# Designing a minibinder for a Bacillaceae DUF5348 domain-containing protein

Target sequence: MKNSEGNFDDMPVGEIISYEHFLYLLDTGREIEFYFNNKEYFIGHHKEGRVLWQKQIQLSDYYNGDNRILLDTFKIESVTLRELINKEHLKISTVF

Starting binder: SLTEEELEEARRIVRAFSSGEISDEEKKEALKRLYKRVIEEALEELGASSPYQFHEIRRQAKKGFFGVMKNNPRAREILREAIKEVRDQ

The predicted pose of the binder on its target:
């Protein structure tokens, strides 16, 4: 399988991106805003770790480990982020 | 969001990336100071009574800084390091 990390946009605003692209953003320290079903979500990176928000609603515990595990653990409506990304349900809004 | 004065200060720091007058470390330290100041001023004006409100203030500040640096990838990389260091303090 080709390594496509060297071609990943660091700010893919408005795009639906692959799992590997999403993982690249997390592994390079980014915070990500994205849409799912017309609602905005935010993967923040705070002193306590990474965490998933929908506005004022905290959707996950703080997590400080491997981002592949993060994507298997963080969920929206009982579906993991990995599955939502692979099904092309997430659209990037902003990347910090 | 950043005030016009803060935006002008951020733009001046970005222009220093092309001039060579200050080191990248000095630029990062200037951005850290400005980022902290923007957050402190917003906290005084708006308040934050929940983790969400605190994170929202920080998120809006970041949107302002990244807007100023939209066409300067090197500035964005240094800004990210500045933000990370402030977060970890």
């Amino acid at each position: 399988m080709k390594n496509s990390e060297g071609n990943f946009d660091d700010m893919p605003v408005g795009e639906i991106i692959s799992y590997e692209h999403f993982l690249y953003l997390l592994d390079t320290g980014r915070e990500i805003e994205f849409y799912f079903n017309n609602k905005e979500y935010f993967i923040g990176h705070h002193k306590e770790g990474r965490v998933l928000w929908q506005k004022q609603i905290q959707l996950s515990d703080y997590y400080n480990g491997d981002n592949r595990i993060l994507l298997d653990t963080f969920k929206i409506e009982s579906v993991t982020l990995r599955e939502l990304i692979n099904k092309e349900h997430l659209k990037i809004s902003t990347v910090f | 969001s950043l005030t016009e004065e803060e935006l002008e200060e951020a733009r001046r720091i970005v222009r220093a990336f092309s001039s060579g007058e200050i080191s990248d470390e000095e630029k990062k330290e200037a951005l850290k100071r400005l980022y902290k100041r923007v957050i402190e001023e917003a906290l005084e004006e708006l308040g934050a009574s929940s983790p969400y409100q605190f994170h929202e203030i920080r998120r809006q500040a970041k949107k302002g800084f990244f807007g100023v640096m939209k066409n300067n990838p090197r500035a964005r990389e240094i800004l990210r390091e500045a933000i990370k260091e402030v977060r970890d303090q």

All structures and binding outcomes here come from computational prediction, not measurement.

## The middle of helix 3

What verdict would you give the binder replacement K63->R? Favourable; predicted binding goes up. On helix 3, K63 forms a salt bridge with target E33 and rests against target F96. Arginine keeps those contacts and also pairs with target E40, probably because its broad guanidinium group can span neighbouring carboxylates. Binder R80 also gains hydrogen bonds to the target backbone. This variant becomes the current lead.

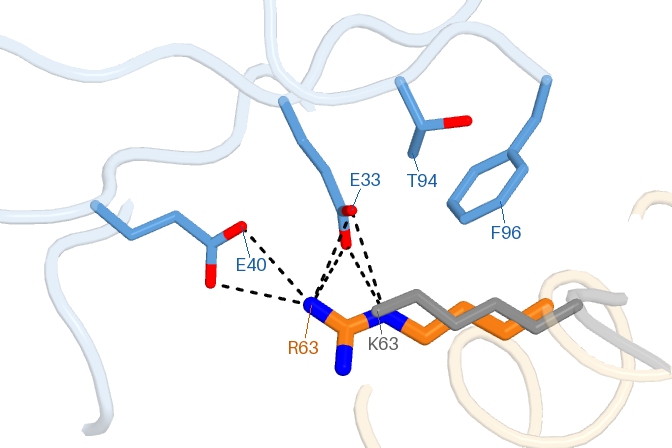
K63->R near target E33, E40 and F96, with the old side chain gray, the new one orange and target residues blue. Only one of the repeated predictions is pictured each time, with dashes for its possible hydrogen bonds; only those that persist from model to model count as bonds in the text.

Is R59->E + K70->P + R76->M + Q89->R predicted to be the better binder? No, predicted far worse, and no reliable bound arrangement emerges. In the current lead, R59 pairs with target E33 and R76 with target D10. Reversing one charge and removing the other plausibly hurts, though the loop replacements at 70 and 89 may contribute.

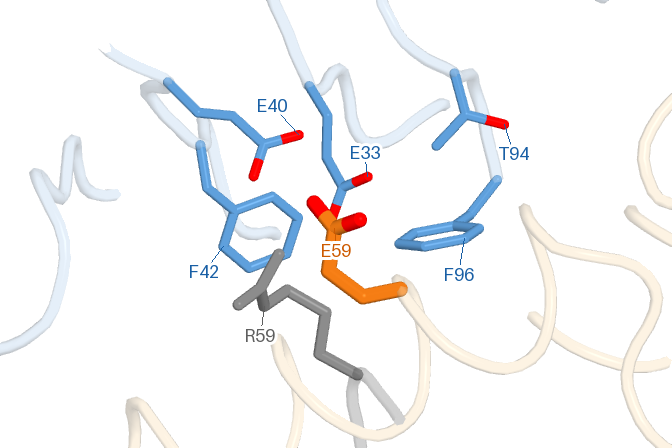
R59->E, overlaid on the earlier design's pose, near target E33, E40, F42 and F96.

## Helix 3 and the target's aromatic residues

Which way, if any, does binding move with H55->Q? Downward: predicted binding deteriorates sharply. Binder H55 hydrogen-bonds to target H46 and Y62 and lies against H46 and W53. Glutamine touches target F42 and H46 but loses the hydrogen bonds and the W53 contact, which likely explains the drop. Binder R80 also loses its hydrogen bonds to the target backbone.

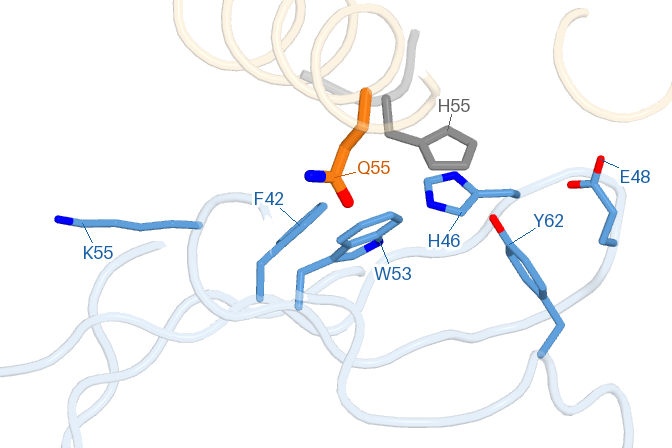
H55->Q among target F42, H46, W53 and Y62.

How would you judge S19->N + L43->E + Y52->G + H55->Q? Favourable; modelled binding goes up. Binder positions 19 and 43 make no lasting target contact, and glycine gives up most of Y52's packing against target W53, K55 and Q56. This time binder Q55 lies against target F42 and W53 and hydrogen-bonds to the backbone of target K55. Binder E56 now meets target K55 and Q56, and binder R59 gains a salt bridge with target E40, although binder R80 and R87 lose hydrogen bonds.

Removing the tyrosine may let helix 3 settle where glutamine fits, but no variant isolates that effect. A replacement that hurts alone can thus belong to a better combination. All four are carried into the current lead.

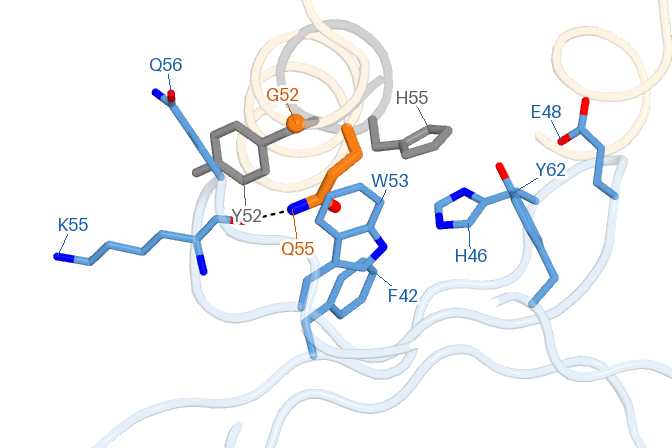
H55->Q and Y52->G near target F42, W53, K55 and Q56.

Is R59->F predicted to bind better? No, predicted worse. Phenylalanine keeps the arginine's packing against target E33, F42 and F96 but cannot form its salt bridges with E33 and E40. Binder Q55 also loses its hydrogen bond. Despite the aromatic neighbours, this site appears to need positive charge.

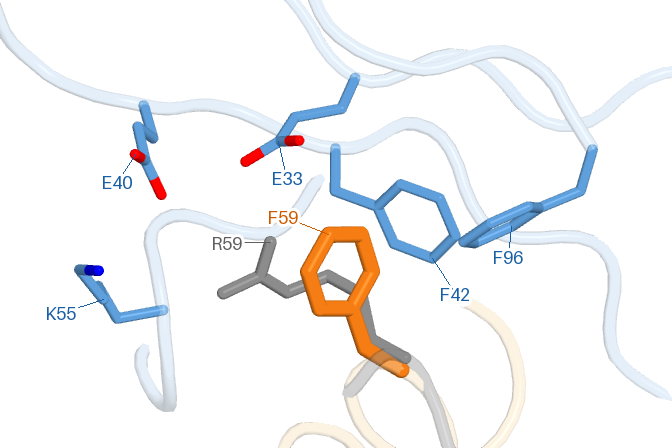
R59->F beside target E33, E40, F42 and F96.

In what direction, if any, does Q55->D + R63->W + F66->L + R76->K shift binding? Downward: predicted binding deteriorates greatly, and the binder cannot be placed with confidence. Tryptophan cannot reproduce R63's salt bridges with target E33 and E40, making it a likely culprit. The other replacements also alter interface residues, so the blame remains shared.

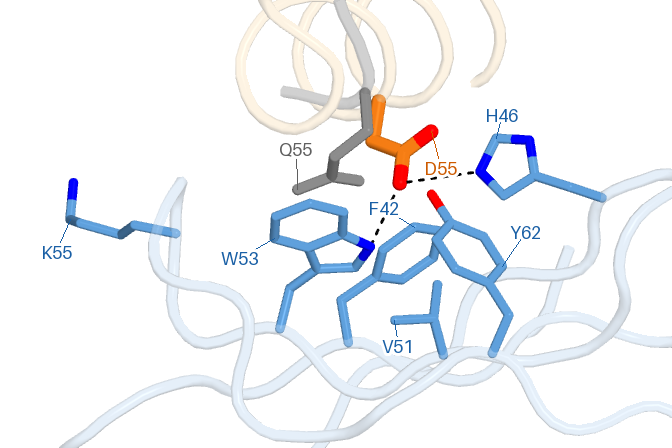
Q55->D with target F42, H46, W53 and K55.

## Helix 4 and its neighbours on helix 3

What is your verdict on R87->E? Neutral; predicted binding is about flat, and the current lead stays. On helix 4, R87 hydrogen-bonds to the backbone of target H45 and leans on H46 and K47. Glutamate loses these contacts and sits near the like-charged target E31, so position 87 seems to contribute little.

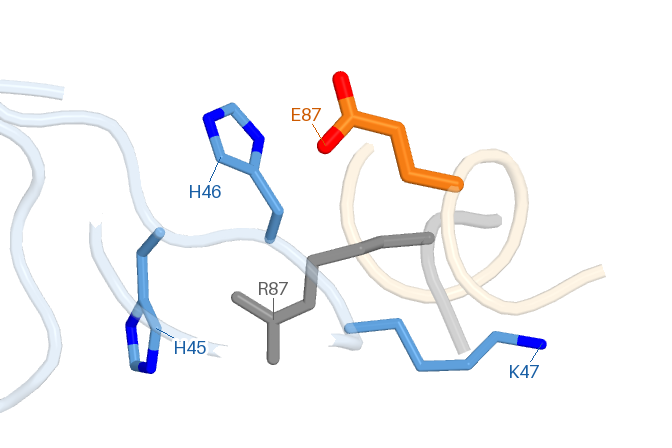
R87->E near target H45, H46 and K47.

Is R63->D + R76->S + R80->F + D88->E expected to be the better binder? No, predicted worse. D63 puts negative charge beside target E33, and S76 gives up the contacts with target D10 and M11. F80 trades a salt bridge with target D10 for packing on G29 and R30, while E88 makes no lasting contact. Binder R59 also loses target E40. Poorer charge matching is the likely cause.

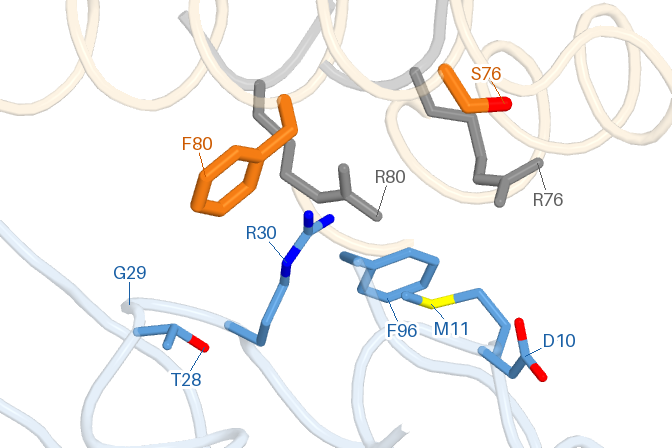
R80->F and R76->S near target D10, M11, G29 and R30.

Which way, if any, does P51->W + G52->Y + F66->V + R80->E move binding? Downward: computed binding deteriorates severely, leaving no dependable pose. Large rings replace small residues that only graze target W53, valine shortens the side chain resting on target F96, and glutamate brings negative charge to a position that paired with target D10. Any of these could contribute.

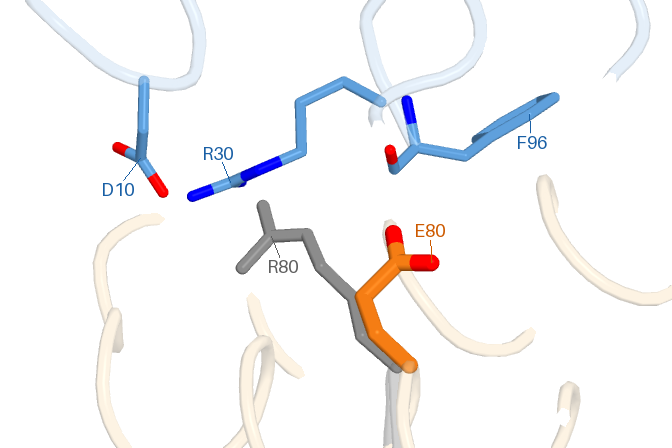
R80->E, overlaid on the earlier design's pose, near target D10, R30 and F96.

How would you rate L7->R + Q55->H + R63->K + E77->K? Unfavourable; predicted binding goes down. Binder positions 7 and 77 have no stable target contact, and H55 preserves the contacts of Q55. K63 pairs with target E33 but no longer E40, while binder R59 loses packing and R80 its salt bridge. The first trial makes lysine at 63 the main suspect.

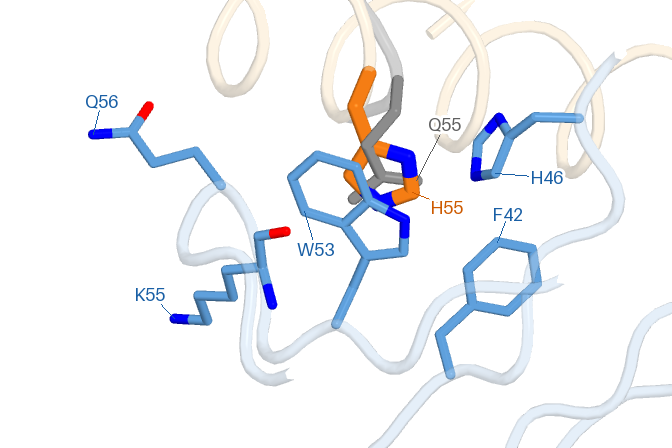
Q55->H beside target F42, W53 and K55.

Is M69->A predicted to be the better binder? No, predicted comparable. Neither side chain at this helix 3 position engages the target consistently, which probably explains the indifference, although binder R63 loses some packing on target E33. The current lead keeps M69.

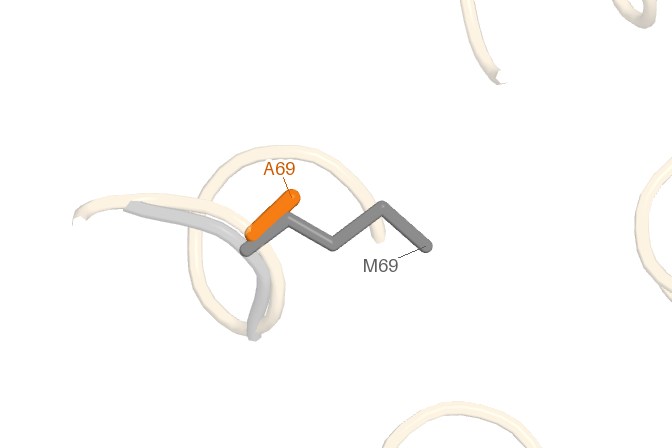
M69->A, with no target residue close enough to be drawn.

Does R80->F alone shift binding in either direction? There is essentially no predicted change. Phenylalanine loses the salt bridge with target D10 and the contact with F96, but lies against target G29 and R30 without arginine's like-charge repulsion from R30. These effects may cancel, suggesting that the earlier combination containing R80->F suffers mainly from its other replacements. R80 stays.

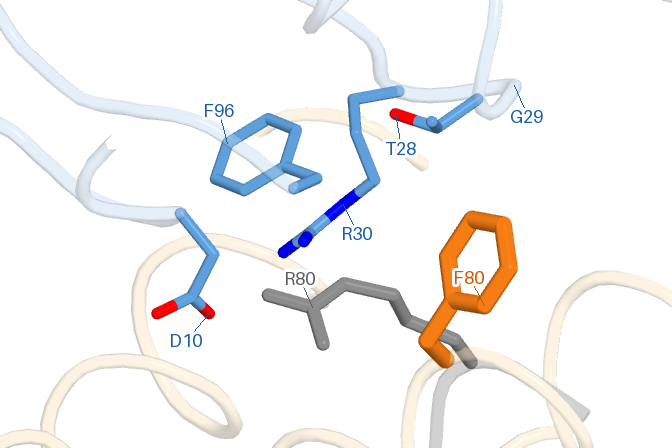
R80->F near target D10, G29, R30 and F96.

## Around target F96

What verdict would you give K62->F + F66->W + R87->L + D88->K? Unfavourable; modelled binding goes down. F62 still touches target F96 but loses lysine's salt bridge with E31, while W66 extends its packing to target V95. L87 drops its contacts, and K88 only brushes target K47. Binder R59, R63 and R80 also lose contacts. The added aromatic surface apparently fails to repay these losses.

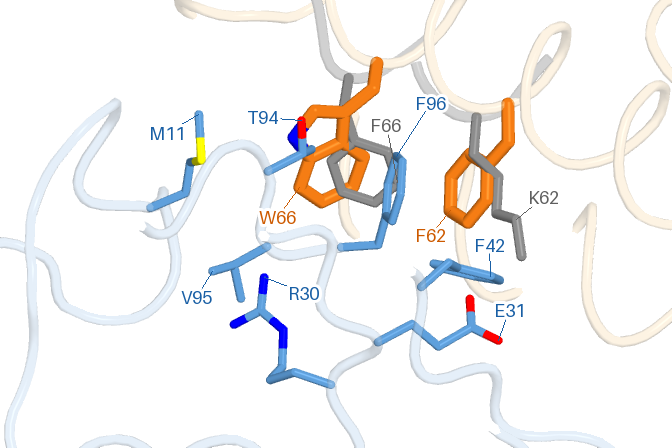
F66->W and K62->F near target E31, V95 and F96.

Is Q55->F + K62->R + R63->Q + R87->Q predicted to bind better? No, predicted far worse, with no trustworthy complex to inspect. Position 62 keeps its charge, and position 87 has already tolerated a change. Suspicion therefore falls on Q63, which cannot form salt bridges with target E33 and E40, and on the bulky F55, though neither is isolated.

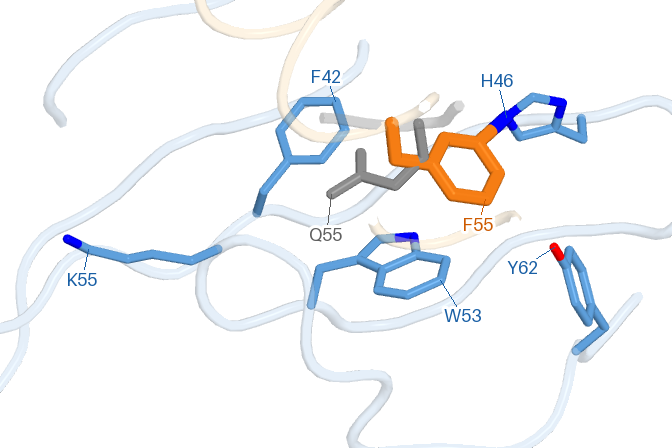
Q55->F with target F42, H46, W53 and K55.

In what direction, if any, does P51->K + R59->F + R63->M + R87->H take binding? Downward: predicted binding deteriorates greatly, and the binder's placement is uncertain. The arginines facing target E33 and E40 both become hydrophobic residues. Since R59->F already hurts alone, removing the neighbouring charge plausibly compounds the loss.

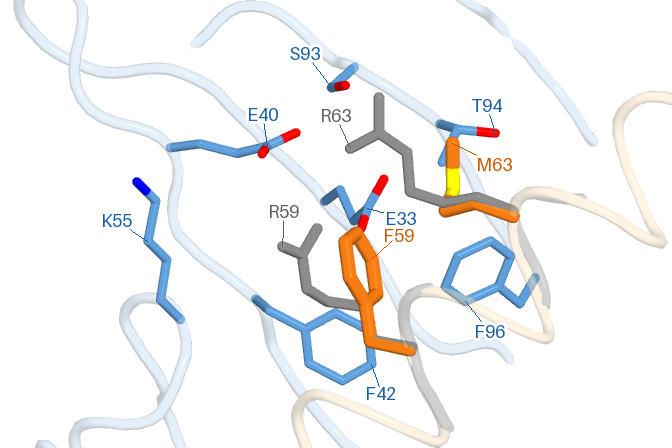
R59->F and R63->M, overlaid on the earlier design's pose, near target E33, E40, F42 and F96.

## The start of helix 3

How would you judge G52->F + Q55->H + R63->K + R76->L? Unfavourable; predicted binding goes down. F52 rests on target W53, K55 and Q56, and H55 returns to target H46 and Y62, resembling the arrangement before glycine was introduced. Binder E56 loses its packing, neither R59 nor K63 pairs with target E40, and L76 abandons target D10 and M11. This fits the idea that bulk at 52 changes how the helix sits, without proving it.

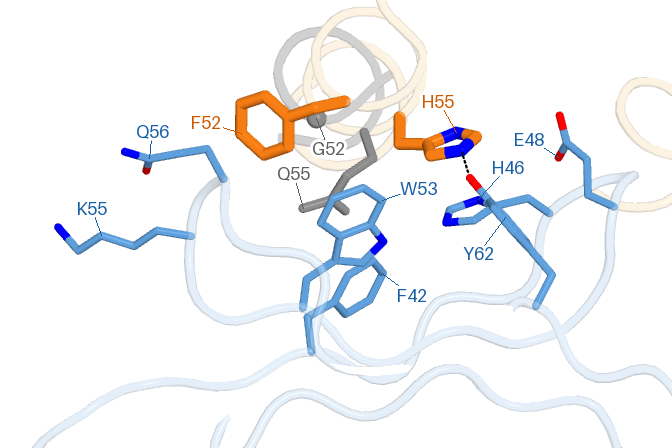
Q55->H and G52->F near target H46, W53, K55, Q56 and Y62.

Is P51->K + Q55->L + E56->D + R87->I expected to be the better binder? No, predicted worse. K51 gains a hydrogen bond to target Y62, D56 keeps glutamate's contacts, and I87 disengages. L55 lies against target H46 and W53, losing F42 and the hydrogen bond to the target K55 backbone. Given the tolerance at 87, leucine is a plausible cause.

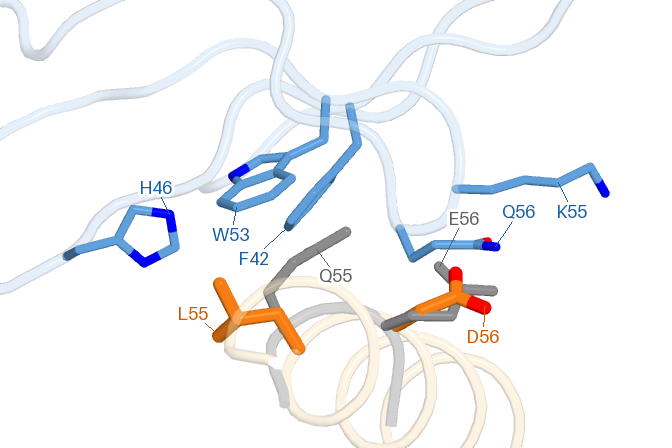
Q55->L and E56->D near target H46, W53, K55 and Q56.

Which way, if any, does E56->R move binding? Neither; predicted binding stays about level. Both side chains lie against target K55 and Q56, so this contact seems to depend little on charge. The current lead keeps E56.

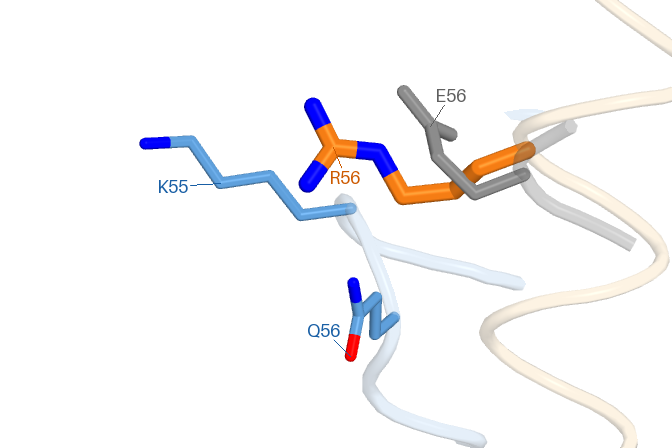
E56->R beside target K55 and Q56.

What is your verdict on Q53->N? Neutral; computed binding is about flat. Either amide only grazes target Q56, so shortening the side chain probably has little to disturb. Binder Q53 stays.

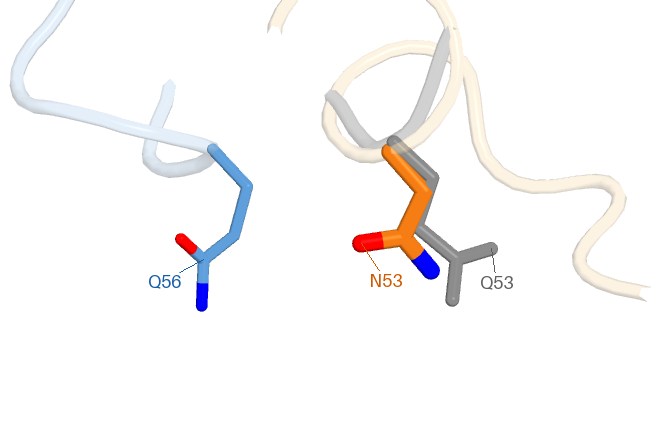
Q53->N near target Q56.

## The whole interface

The best design comes from the fourth trial and carries S19->N + L43->E + Y52->G + H55->Q + K63->R. It is predicted to bind far better than the starting binder.

Final binder: SLTEEELEEARRIVRAFSNGEISDEEKKEALKRLYKRVIEEAEEELGASSPGQFQEIRRQAKRGFFGVMKNNPRAREILREAIKEVRDQ

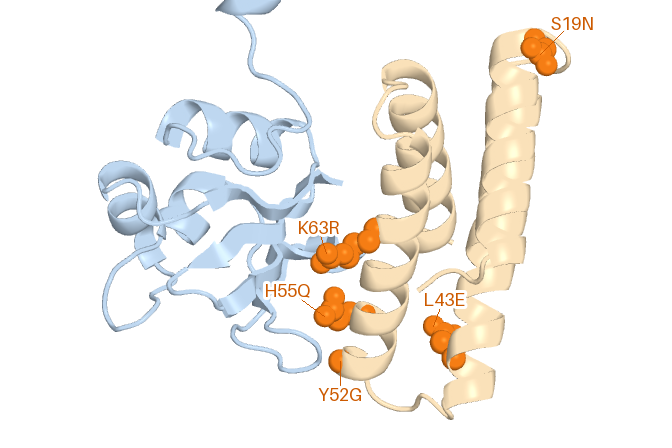
The final complex, with the target pale blue, the binder pale orange and side chains that differ from the start as orange spheres.

The predictions most clearly favour arginine at binder positions 59 and 63, pairing with target E33 and E40 while lying against F96. They also favour a polar residue at 55 that can hydrogen-bond beside target W53, with glutamine succeeding only in the combination that includes glycine at 52. Binder K62, F66 and R76, which meet target E31, F96 and D10 respectively, appear worth keeping, though they are only ever replaced in groups. Binder positions 53, 56, 69, 80 and 87 tolerate the single replacements tried. The predictions argue against acidic or uncharged residues at 59 and 63 and, less directly, against hydrophobic residues at 55 or a large ring restored at 52.